# Antibody Fv designs against a Nocardia DUF2694 protein

The target is a DUF2694 domain-containing protein from Nocardia.

Target sequence: MTEPARQVVTATSTNAARSITVTCTDAGAITELHFEPAVYGHGARSLAAEILRLSQRSTLLAKARRRQLLADAGLAPVLLDRLGLPFPEAVDAQLAALEDQGTPEAPRGWVRAI

Starting Fv, numbered sequentially along each chain: VH: QVQLQESGPGLVKPSETLSLTCTVSGFSVSSANWHWVRQAPGKGLEWLGVIRRDGSTDYNTPFTSRLTISVDTSKNQFSLKLSSVTAADTAVYYCAREFPDVFDHWGQGTLVTVSS VL: EIVLTQSPDFQSVTPKEKVTITCRASQSVYDALHWYQQKPDQSPKLLIKHTSILQSGIPSRFSGSGSGTDFTLTINSLEAEDAATYYCQQASSNPFTFGQGTKLEIK

Structure prediction before any mutation:
């Protein structure tokens, strides 16, 4: 059985239009990045900003998963805190901050303009 | 803490408009996305629609011609109007907060019966 | 629209047993699959978000797993208070959709 601390933990995020998908580890490494060719038409700065937001979201969710994995394996909360792994409430607060940075949430958001 | 409470008439006549209000306390209605979900007696949950922080709306396909969701920031409320109701619209209606991207708070629900 | 199909529709279970409920999506919802508990005459309550992340205040006997199209809610030692209807919900694509529900009763 693989040690929980050594398992690869990832999470995946997509924007409202499902045109950009980013998978990250809990360390913040992007492991998968997919996007529809049409998103190129909105400029590199806008695309990069959205990829960054989604990667931060995926990293955050991966850390939350790591925390739960280690807690299920018996690690004390004080150790989880020292590893920098957020509680669900902190995850929600940080997700909210990331959503504030995102493109408009109209039916397609900024992807509607693409 | 955040609380949601539905209010409105429990009985609506066929062909009339069902009108409900969700009052939000402990949180600004301007800071989240707000949903209506209903549940017919003995049935599952059915998503009706959303009004978002930016004022945009999306409605489930069967309701696009009959449903309006709106927000009143001065009262910290959002509302549902469903026109031309029939007995098929009898259900418990829930308001829910999506924050940041899950339905983390729900009202207690209000039963609306469509009957003459 | 994305159809979520739960299995089983109903299960009568003995306390202390392990219970598994599945949810299958008609197309990938990535990780955007959430689980709710609804007790009789109550509103739904969020249990698990983003496939496997336990909501604050939810007992650790609840867990979630899966990805893409196949998801599982597990109750690892059922308690009497867990008698309820359980719904999966996808938030990957509008319209948001729910599974048809799984009702758990105590034997």
């Amino acid at each position: 059985m693989t040690e929980p601390a050594r398992q690869v933990v990832t999470a995946t995020s997509t924007n409202a239009a499902r045109s950009i998908t980013v998978t990250c580890t809990d360390a913040g490494a992007i492991t998968e990045l997919h996007f529809e060719p049409a998103v190129y038409g909105h400029g590199a700065r806008s695309l990069a900003a959205e990829i960054l937001r989604l990667s931060q979201r995926s990293t955050l969710l991966a850390k939350a998963r790591r925390r739960q994995l280690l807690a299920d394996a018996g690690l004390a909360p004080v150790l989880l805190d020292r590893l920098g792994l957020p509680f669900p409430e902190a995850v929600d607060a940080q997700l909210a901050a990331l959503e504030d940075q995102g493109t408009p949430e109209a039916p397609r958001g900024w992807v509607r303009a693409i | 803490q955040v609380q949601l409470q539905e209010s409105g008439p429990g009985l609506v006549k066929p062909s009339e408009t069902l009108s409900l209000t969700c009052t939000v306390s402990g949180f600004s209605v301007s800071s989240a996305n707000w949903h209506w979900v209903r549940q017919a007696p003995g049935k599952g949950l059915e998503w009706l629609g959303v009004i978002r922080r930016d004022g945009s709306t999306d409605y489930n396909t069967p309701f696009t011609s009959r449903l309006t969701i709106s927000v009143d920031t001065s009262k910290n409320q959002f509302s549902l109007k469903l026109s031309s109701v029939t007995a098929a619209d009898t259900a418990v209606y829930y308001c829910a907060r999506e924050f940041p991207d899950v339905f983390d708070h729900w009202g207690q629900g209000t039963l609306v019966t469509v009957s003459s | 629209e994305i159809v979520l199909t739960q299995s089983p529709d109903f299960q009568s279970v003995t306390p202390k047993e392990k219970v598994t409920i599945t949810c299958r999506a008609s197309q990938s919802v990535y990780d955007a699959l959430h689980w709710y508990q609804q007790k009789p005459d109550q509103s739904p309550k969020l249990l698990i978000k983003h496939t496997s992340i336990l909501q604050s205040g939810i007992p650790s006997r609840f867990s979630g797993s899966g990805s893409g199209t196949d998801f599982t809610l597990t109750i690892n030692s059922l308690e009497a208070e867990d008698a309820a209807t359980y719904y999966c919900q996808q938030a990957s694509s509008n319209p948001f959709t729910f599974g048809q529900g799984t009702k758990l009763e105590i034997k």

Every structure and binding outcome here comes from computation, not measurement.

## Design 1: heavy Arg53His and Phe99Lys, light Lys49Asn and Ser52Val

These four edits are predicted to destabilize the complex, so the starting design remains the current lead. Heavy position 53 (CDR-H2) loses salt bridges to target Asp100 and Glu105. Heavy Lys99 (CDR-H3) gives up packing on target Ala96 and takes over the Asp92 salt bridge from light framework position 49. Light Val52 (CDR-L2) trades a hydrogen bond to target Arg65 for packing. The pose shifts, and no single edit can be blamed.

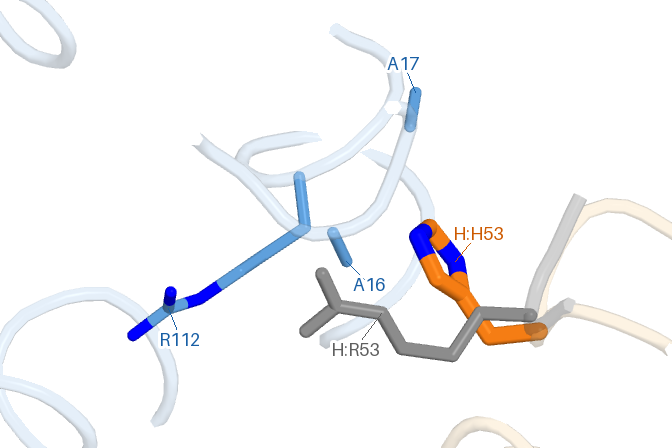
Heavy Arg53His near target Ala16, Ala17 and Arg112 (blue), with the old side chain (gray) overlaid on the pose of the new one (orange). Here and below, any dashes link polar atoms that lie close in one sampled model; the description keeps to bonds found in a majority of the models.

## Design 2: light Ile53Leu

With light Ile53Leu, predicted binding comes out much stronger, and this design becomes the current lead. Both side chains at this CDR-L2 position rest against target Ala64 and Arg65. Leucine branches farther from the backbone and may fit that helix better, but the unchanged contacts do not explain the gain.

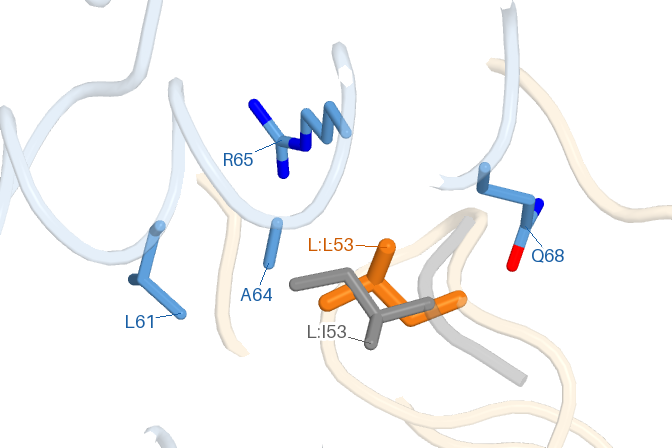
Light Ile53Leu beside target Leu61, Ala64, Arg65 and Gln68.

## Design 3: heavy Arg52Trp

Heavy Arg52Trp is expected to make the Fv bind much worse, and is dropped. The CDR-H2 arginine has no consistent target contact, yet the variant cannot be placed reliably. Added bulk or lost charge could be responsible.

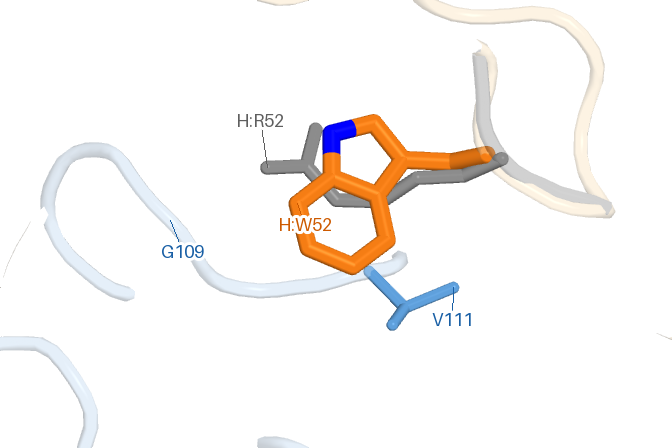
Heavy Arg52Trp, overlaid on the earlier pose, near target Gly109 and Val111.

## Design 4: heavy Asn33Gln, Arg52Trp and Phe99His, light Leu53Ile

Together these edits greatly destabilize the modelled complex, and none is kept. No dependable pose emerges. In the current lead, heavy Asn33 (CDR-H1) has no steady partner, while heavy Phe99 lies against target Ala96. Heavy Trp52 and light Ile53 are each disfavored separately, so the result says little about the other two edits.

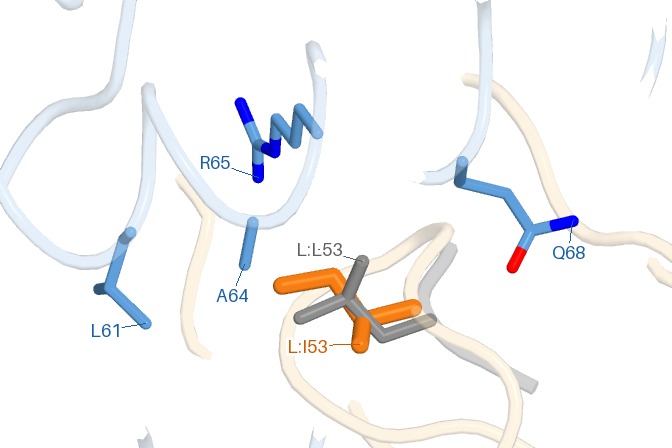
Light Leu53Ile with target Leu61, Ala64, Arg65 and Gln68.

## Design 5: light Asp31Leu

With light Asp31Leu, computed binding is far weaker than for the current lead, which stays. The CDR-L1 aspartate hydrogen-bonds to the backbone of target Thr12 and forms a salt bridge with Arg65. A leucine side chain can do neither, which may explain why the variant's pose is uncertain.

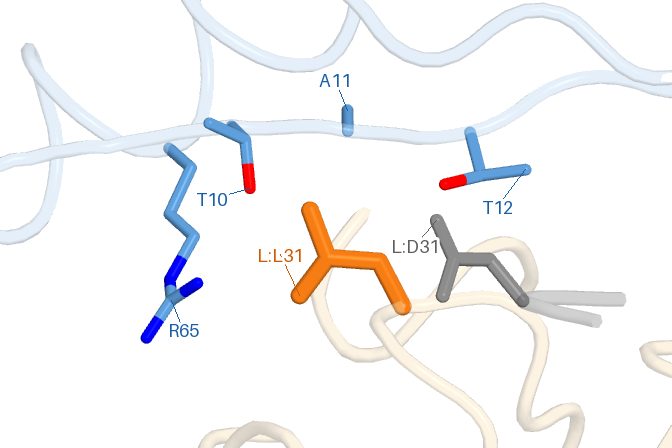
Light Asp31Leu beside target Thr10, Ala11, Thr12 and Arg65.

## Design 6: heavy Arg52Tyr, Ser56Asn and Asp101Asn, light Leu53Ile

This combination is predicted to make the Fv bind much worse, and is set aside. In a shifted pose, heavy Tyr52 and Asn56 (CDR-H2) reach target Arg112, but heavy position 101 (CDR-H3) trades its salt bridge with target Arg57 for a hydrogen bond. Heavy Arg53 also loses target Asp100. The lost charge pairs may matter, though restoring light Ile53 could alone explain the drop.

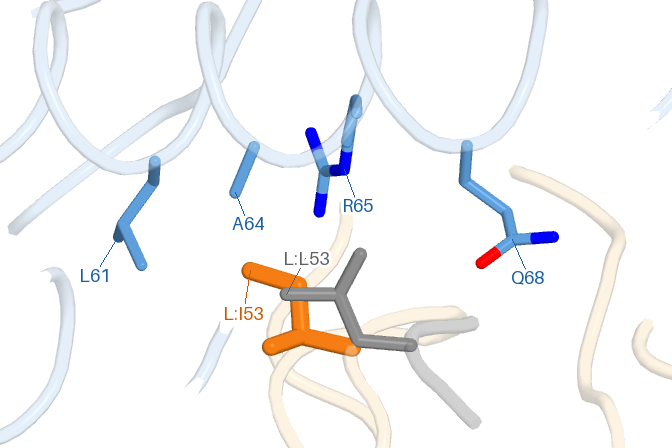
Light Leu53Ile near target Leu61, Ala64, Arg65 and Gln68.

## Design 7: heavy Pro100Arg

Heavy Pro100Arg destabilizes the predicted complex and is not kept. The CDR-H3 proline sits against target Asp92, Leu95 and Ala96. As the pose shifts, heavy Arg100 retains the first two and gains packing and a backbone hydrogen bond with target Arg57. Repulsion between the two arginines plausibly outweighs those gains.

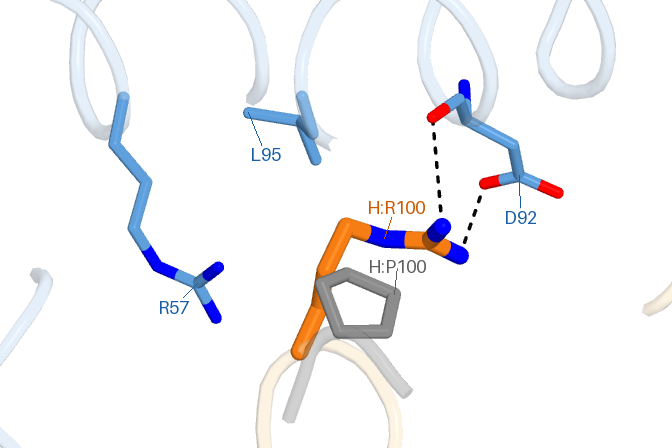
Heavy Pro100Arg among target Arg57, Asp92 and Leu95, with the old binder overlaid on the new pose.

## Design 8: light Leu53Ser

With light Leu53Ser, modelled binding comes out far weaker, so leucine stays. The variant has no trustworthy pose, but small, polar serine probably cannot replace leucine's packing against target Ala64 and Arg65.

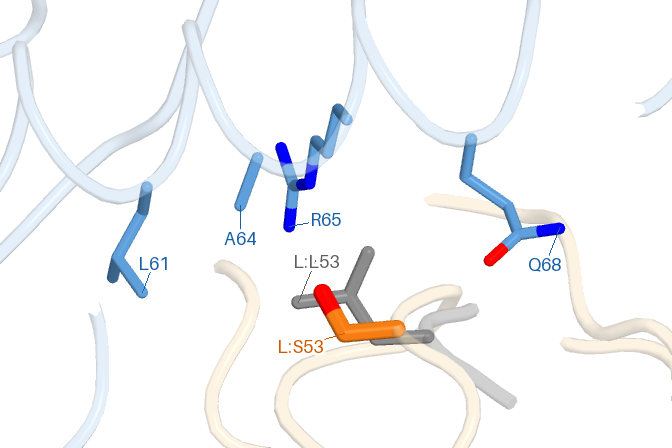
Light Leu53Ser beside target Leu61, Ala64, Arg65 and Gln68.

## Design 9: heavy Asp58Ser

Heavy Asp58Ser makes little difference to expected binding, and the current lead stands. Neither residue at this CDR-H2 position holds a steady target contact, which fits the neutral result.

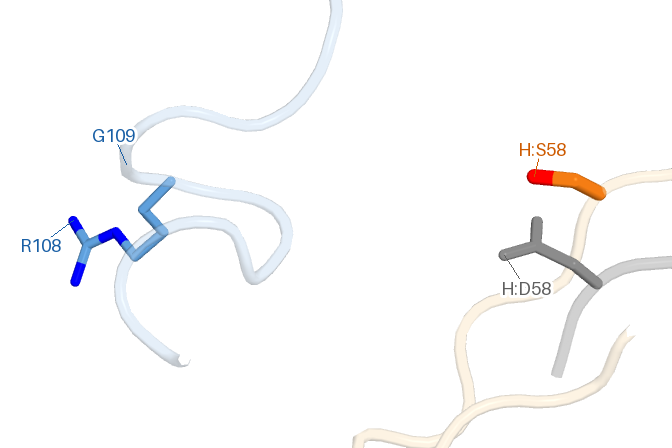
Heavy Asp58Ser with target Arg108 and Gly109.

## Design 10: light Asp31Asn

Light Asp31Asn strongly destabilizes the computed complex and is dropped. Asparagine keeps aspartate's size but loses the charge facing target Arg65 and changes the hydrogen-bonding group offered to the Thr12 backbone. Without a reliable pose the cause is unclear, but polarity alone seems insufficient.

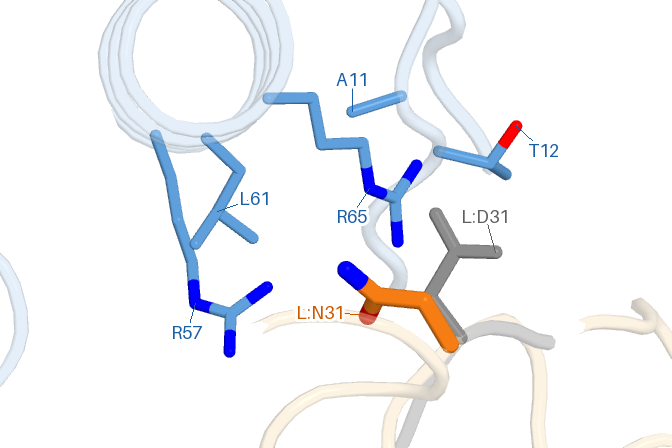
Light Asp31Asn, overlaid on the earlier pose, near target Ala11, Thr12, Arg57, Leu61 and Arg65.

## Design 11: light Asn94Ile

With light Asn94Ile, predicted binding is much weaker than for the current lead, so asparagine stays. This CDR-L3 residue has no consistent target partner, and the variant cannot be positioned with confidence. The contacts leave the loss unexplained.

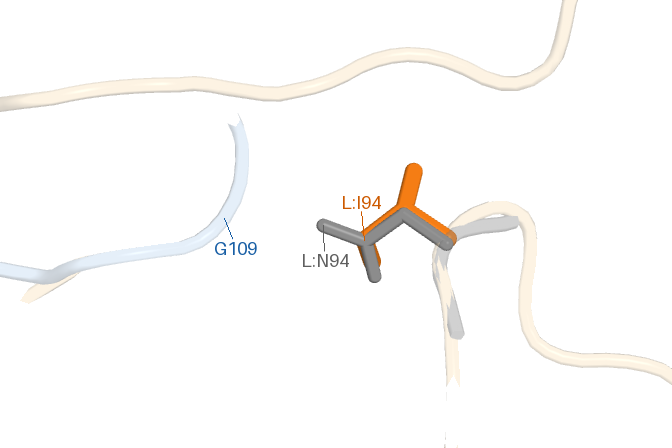
Light Asn94Ile, overlaid on the earlier pose, near target Gly109.

## Design 12: heavy Pro100Val

Heavy Pro100Val is predicted to make the Fv bind better, and joins light Ile53Leu in the current lead. Valine keeps contact with target Leu95 and exchanges Asp92 and Ala96 for Arg57. In the shifted pose, heavy Phe99 spreads onto target Asp92 and Leu95. A compact, uncharged side chain may suit this spot because it can lie along target Arg57 without repelling it.

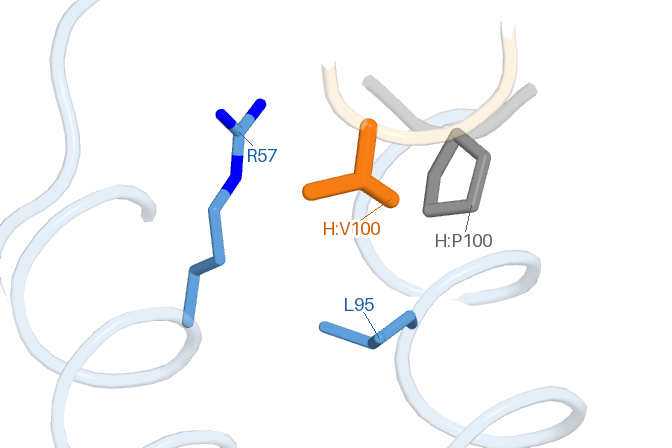
Heavy Pro100Val beside target Arg57 and Leu95, with the old binder overlaid on the new pose.

## Design 13: heavy Ser30Lys, Gly55Glu and Phe99Arg, light Ser92Asp

These edits greatly destabilize the modelled complex, and none is carried forward. Heavy Lys30 (CDR-H1) and Glu55 (CDR-H2) find no steady partner. Heavy Arg99 only grazes target Ala96, where phenylalanine covers Asp92, Leu95 and Ala96. Light Asp92 (CDR-L3) gains a salt bridge to target Arg18, while heavy Asp101 and light Phe96 lose their hold on that residue in the shifted pose. Lost aromatic packing is a plausible cost, though it is not isolated.

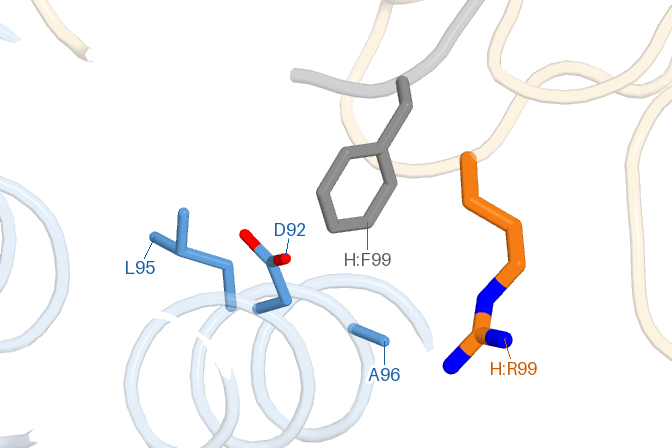
Heavy Phe99Arg with target Asp92, Leu95 and Ala96.

## Design 14: heavy Asp54Ser, light Asp31Thr, Ala32Leu and Ser52Asn

With these edits, computed binding comes out stronger, and all four enter the current lead. Light Thr31 gives up the salt bridge to target Arg65 but keeps the hydrogen bond to the Thr12 backbone and packs against Ala11 and Arg65. Light Leu32 (CDR-L1) reaches target Thr12, where alanine has no steady contact.

Light Asn52 keeps a hydrogen bond to target Arg65, adds another to its backbone, and rests against Arg65 and Gln68. Heavy Ser54 (CDR-H2) loosens contact with target Pro104. The pose also shifts, so the credit belongs to the set.

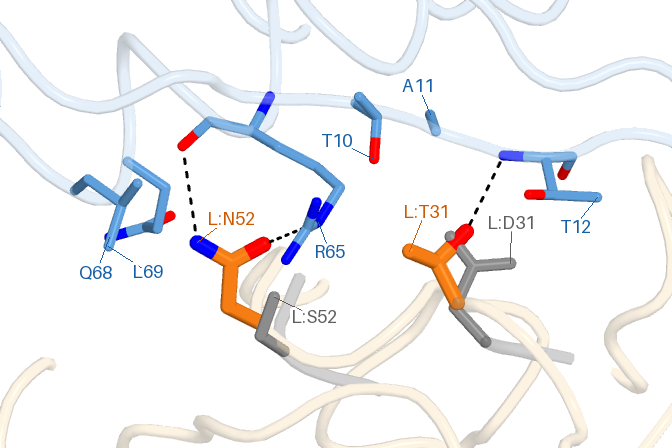
Light Asp31Thr and Ser52Asn with target Thr10, Ala11, Thr12, Arg65, Gln68 and Leu69.

## Design 15: light Thr31Ala

Light Thr31Ala is expected to make the Fv bind much worse, so threonine stays. Alanine loses the hydrogen bond to the target Thr12 backbone and the packing on Ala11, and only brushes Arg65. Alongside the leucine and asparagine results, this suggests that the position needs a precisely placed hydrogen bond more than a negative charge.

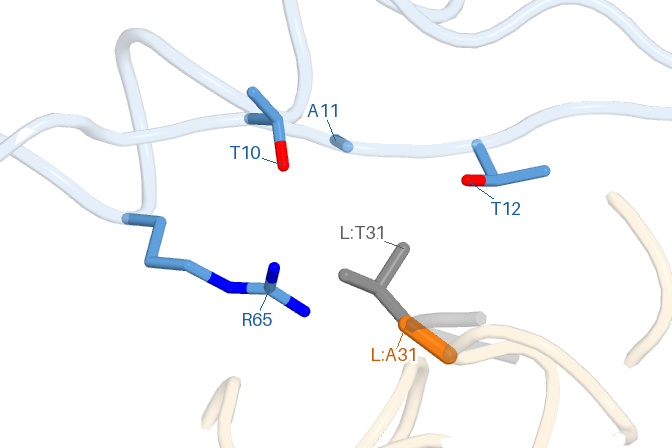
Light Thr31Ala beside target Thr10, Ala11, Thr12 and Arg65.

## Design 16: heavy Arg53His

Heavy Arg53His leaves the predicted stability of the complex about unchanged, and is not adopted. Histidine loses both the salt bridge to target Asp100 and the hydrogen bond to the Glu99 backbone. These contacts apparently contribute little in the current lead.

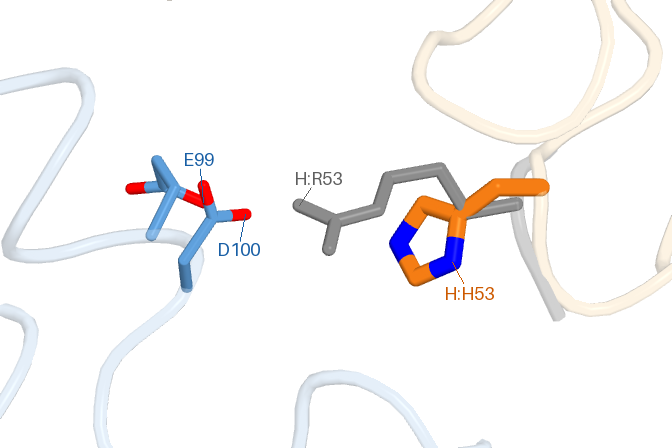
Heavy Arg53His with target Glu99 and Asp100.

## Design 17: light Asn52Ser

With light Asn52Ser, modelled binding comes out about equal to the current lead, which is retained. Serine still hydrogen-bonds to target Arg65, while light Tyr30 gains contact with target Glu32 and His34, and heavy Asp101 loses its salt bridge to target Arg57. Asparagine's extra contacts seem unnecessary for the gain in design 14.

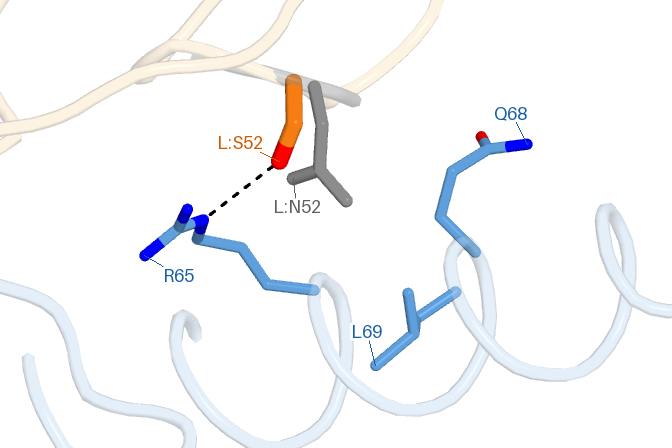
Light Asn52Ser beside target Arg65, Gln68 and Leu69.

## The final design

Design 14 is the best overall, with predicted binding far stronger than at the start and a confidently modelled interface. It carries heavy Asp54Ser and Pro100Val, and light Asp31Thr, Ala32Leu, Ser52Asn and Ile53Leu.

Final Fv: VH: QVQLQESGPGLVKPSETLSLTCTVSGFSVSSANWHWVRQAPGKGLEWLGVIRRSGSTDYNTPFTSRLTISVDTSKNQFSLKLSSVTAADTAVYYCAREFVDVFDHWGQGTLVTVSS VL: EIVLTQSPDFQSVTPKEKVTITCRASQSVYTLLHWYQQKPDQSPKLLIKHTNLLQSGIPSRFSGSGSGTDFTLTINSLEAEDAATYYCQQASSNPFTFGQGTKLEIK

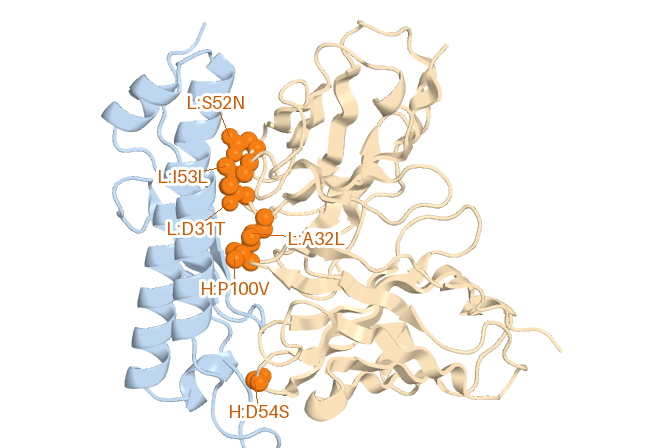
The whole final complex, with the target pale blue, the binder pale orange and side chains that differ from the start as orange spheres.

## What this target wants from a binder

The predictions most clearly favor leucine at light 53, against target Ala64 and Arg65, over isoleucine or serine. At light 31 they favor threonine or aspartate, which hydrogen-bond to the target Thr12 backbone, over leucine, asparagine or alanine. At heavy 100 they favor compact, nonpolar valine against target Arg57 and Leu95, and disfavor arginine.

With less certainty, since the edits come in groups, they favor keeping heavy Phe99 on target Asp92, Leu95 and Ala96, heavy Asp101 paired with target Arg18 and Arg57, light Lys49 paired with target Asp92, and light Leu32 on target Thr12.

Light 52 accepts serine or asparagine as a partner for target Arg65, and heavy Arg53His and Asp58Ser are tolerated. Heavy Arg52Trp and light Asn94Ile are best avoided: both sharply weaken predicted binding, even though the residues they replace show no steady contact in the design being edited.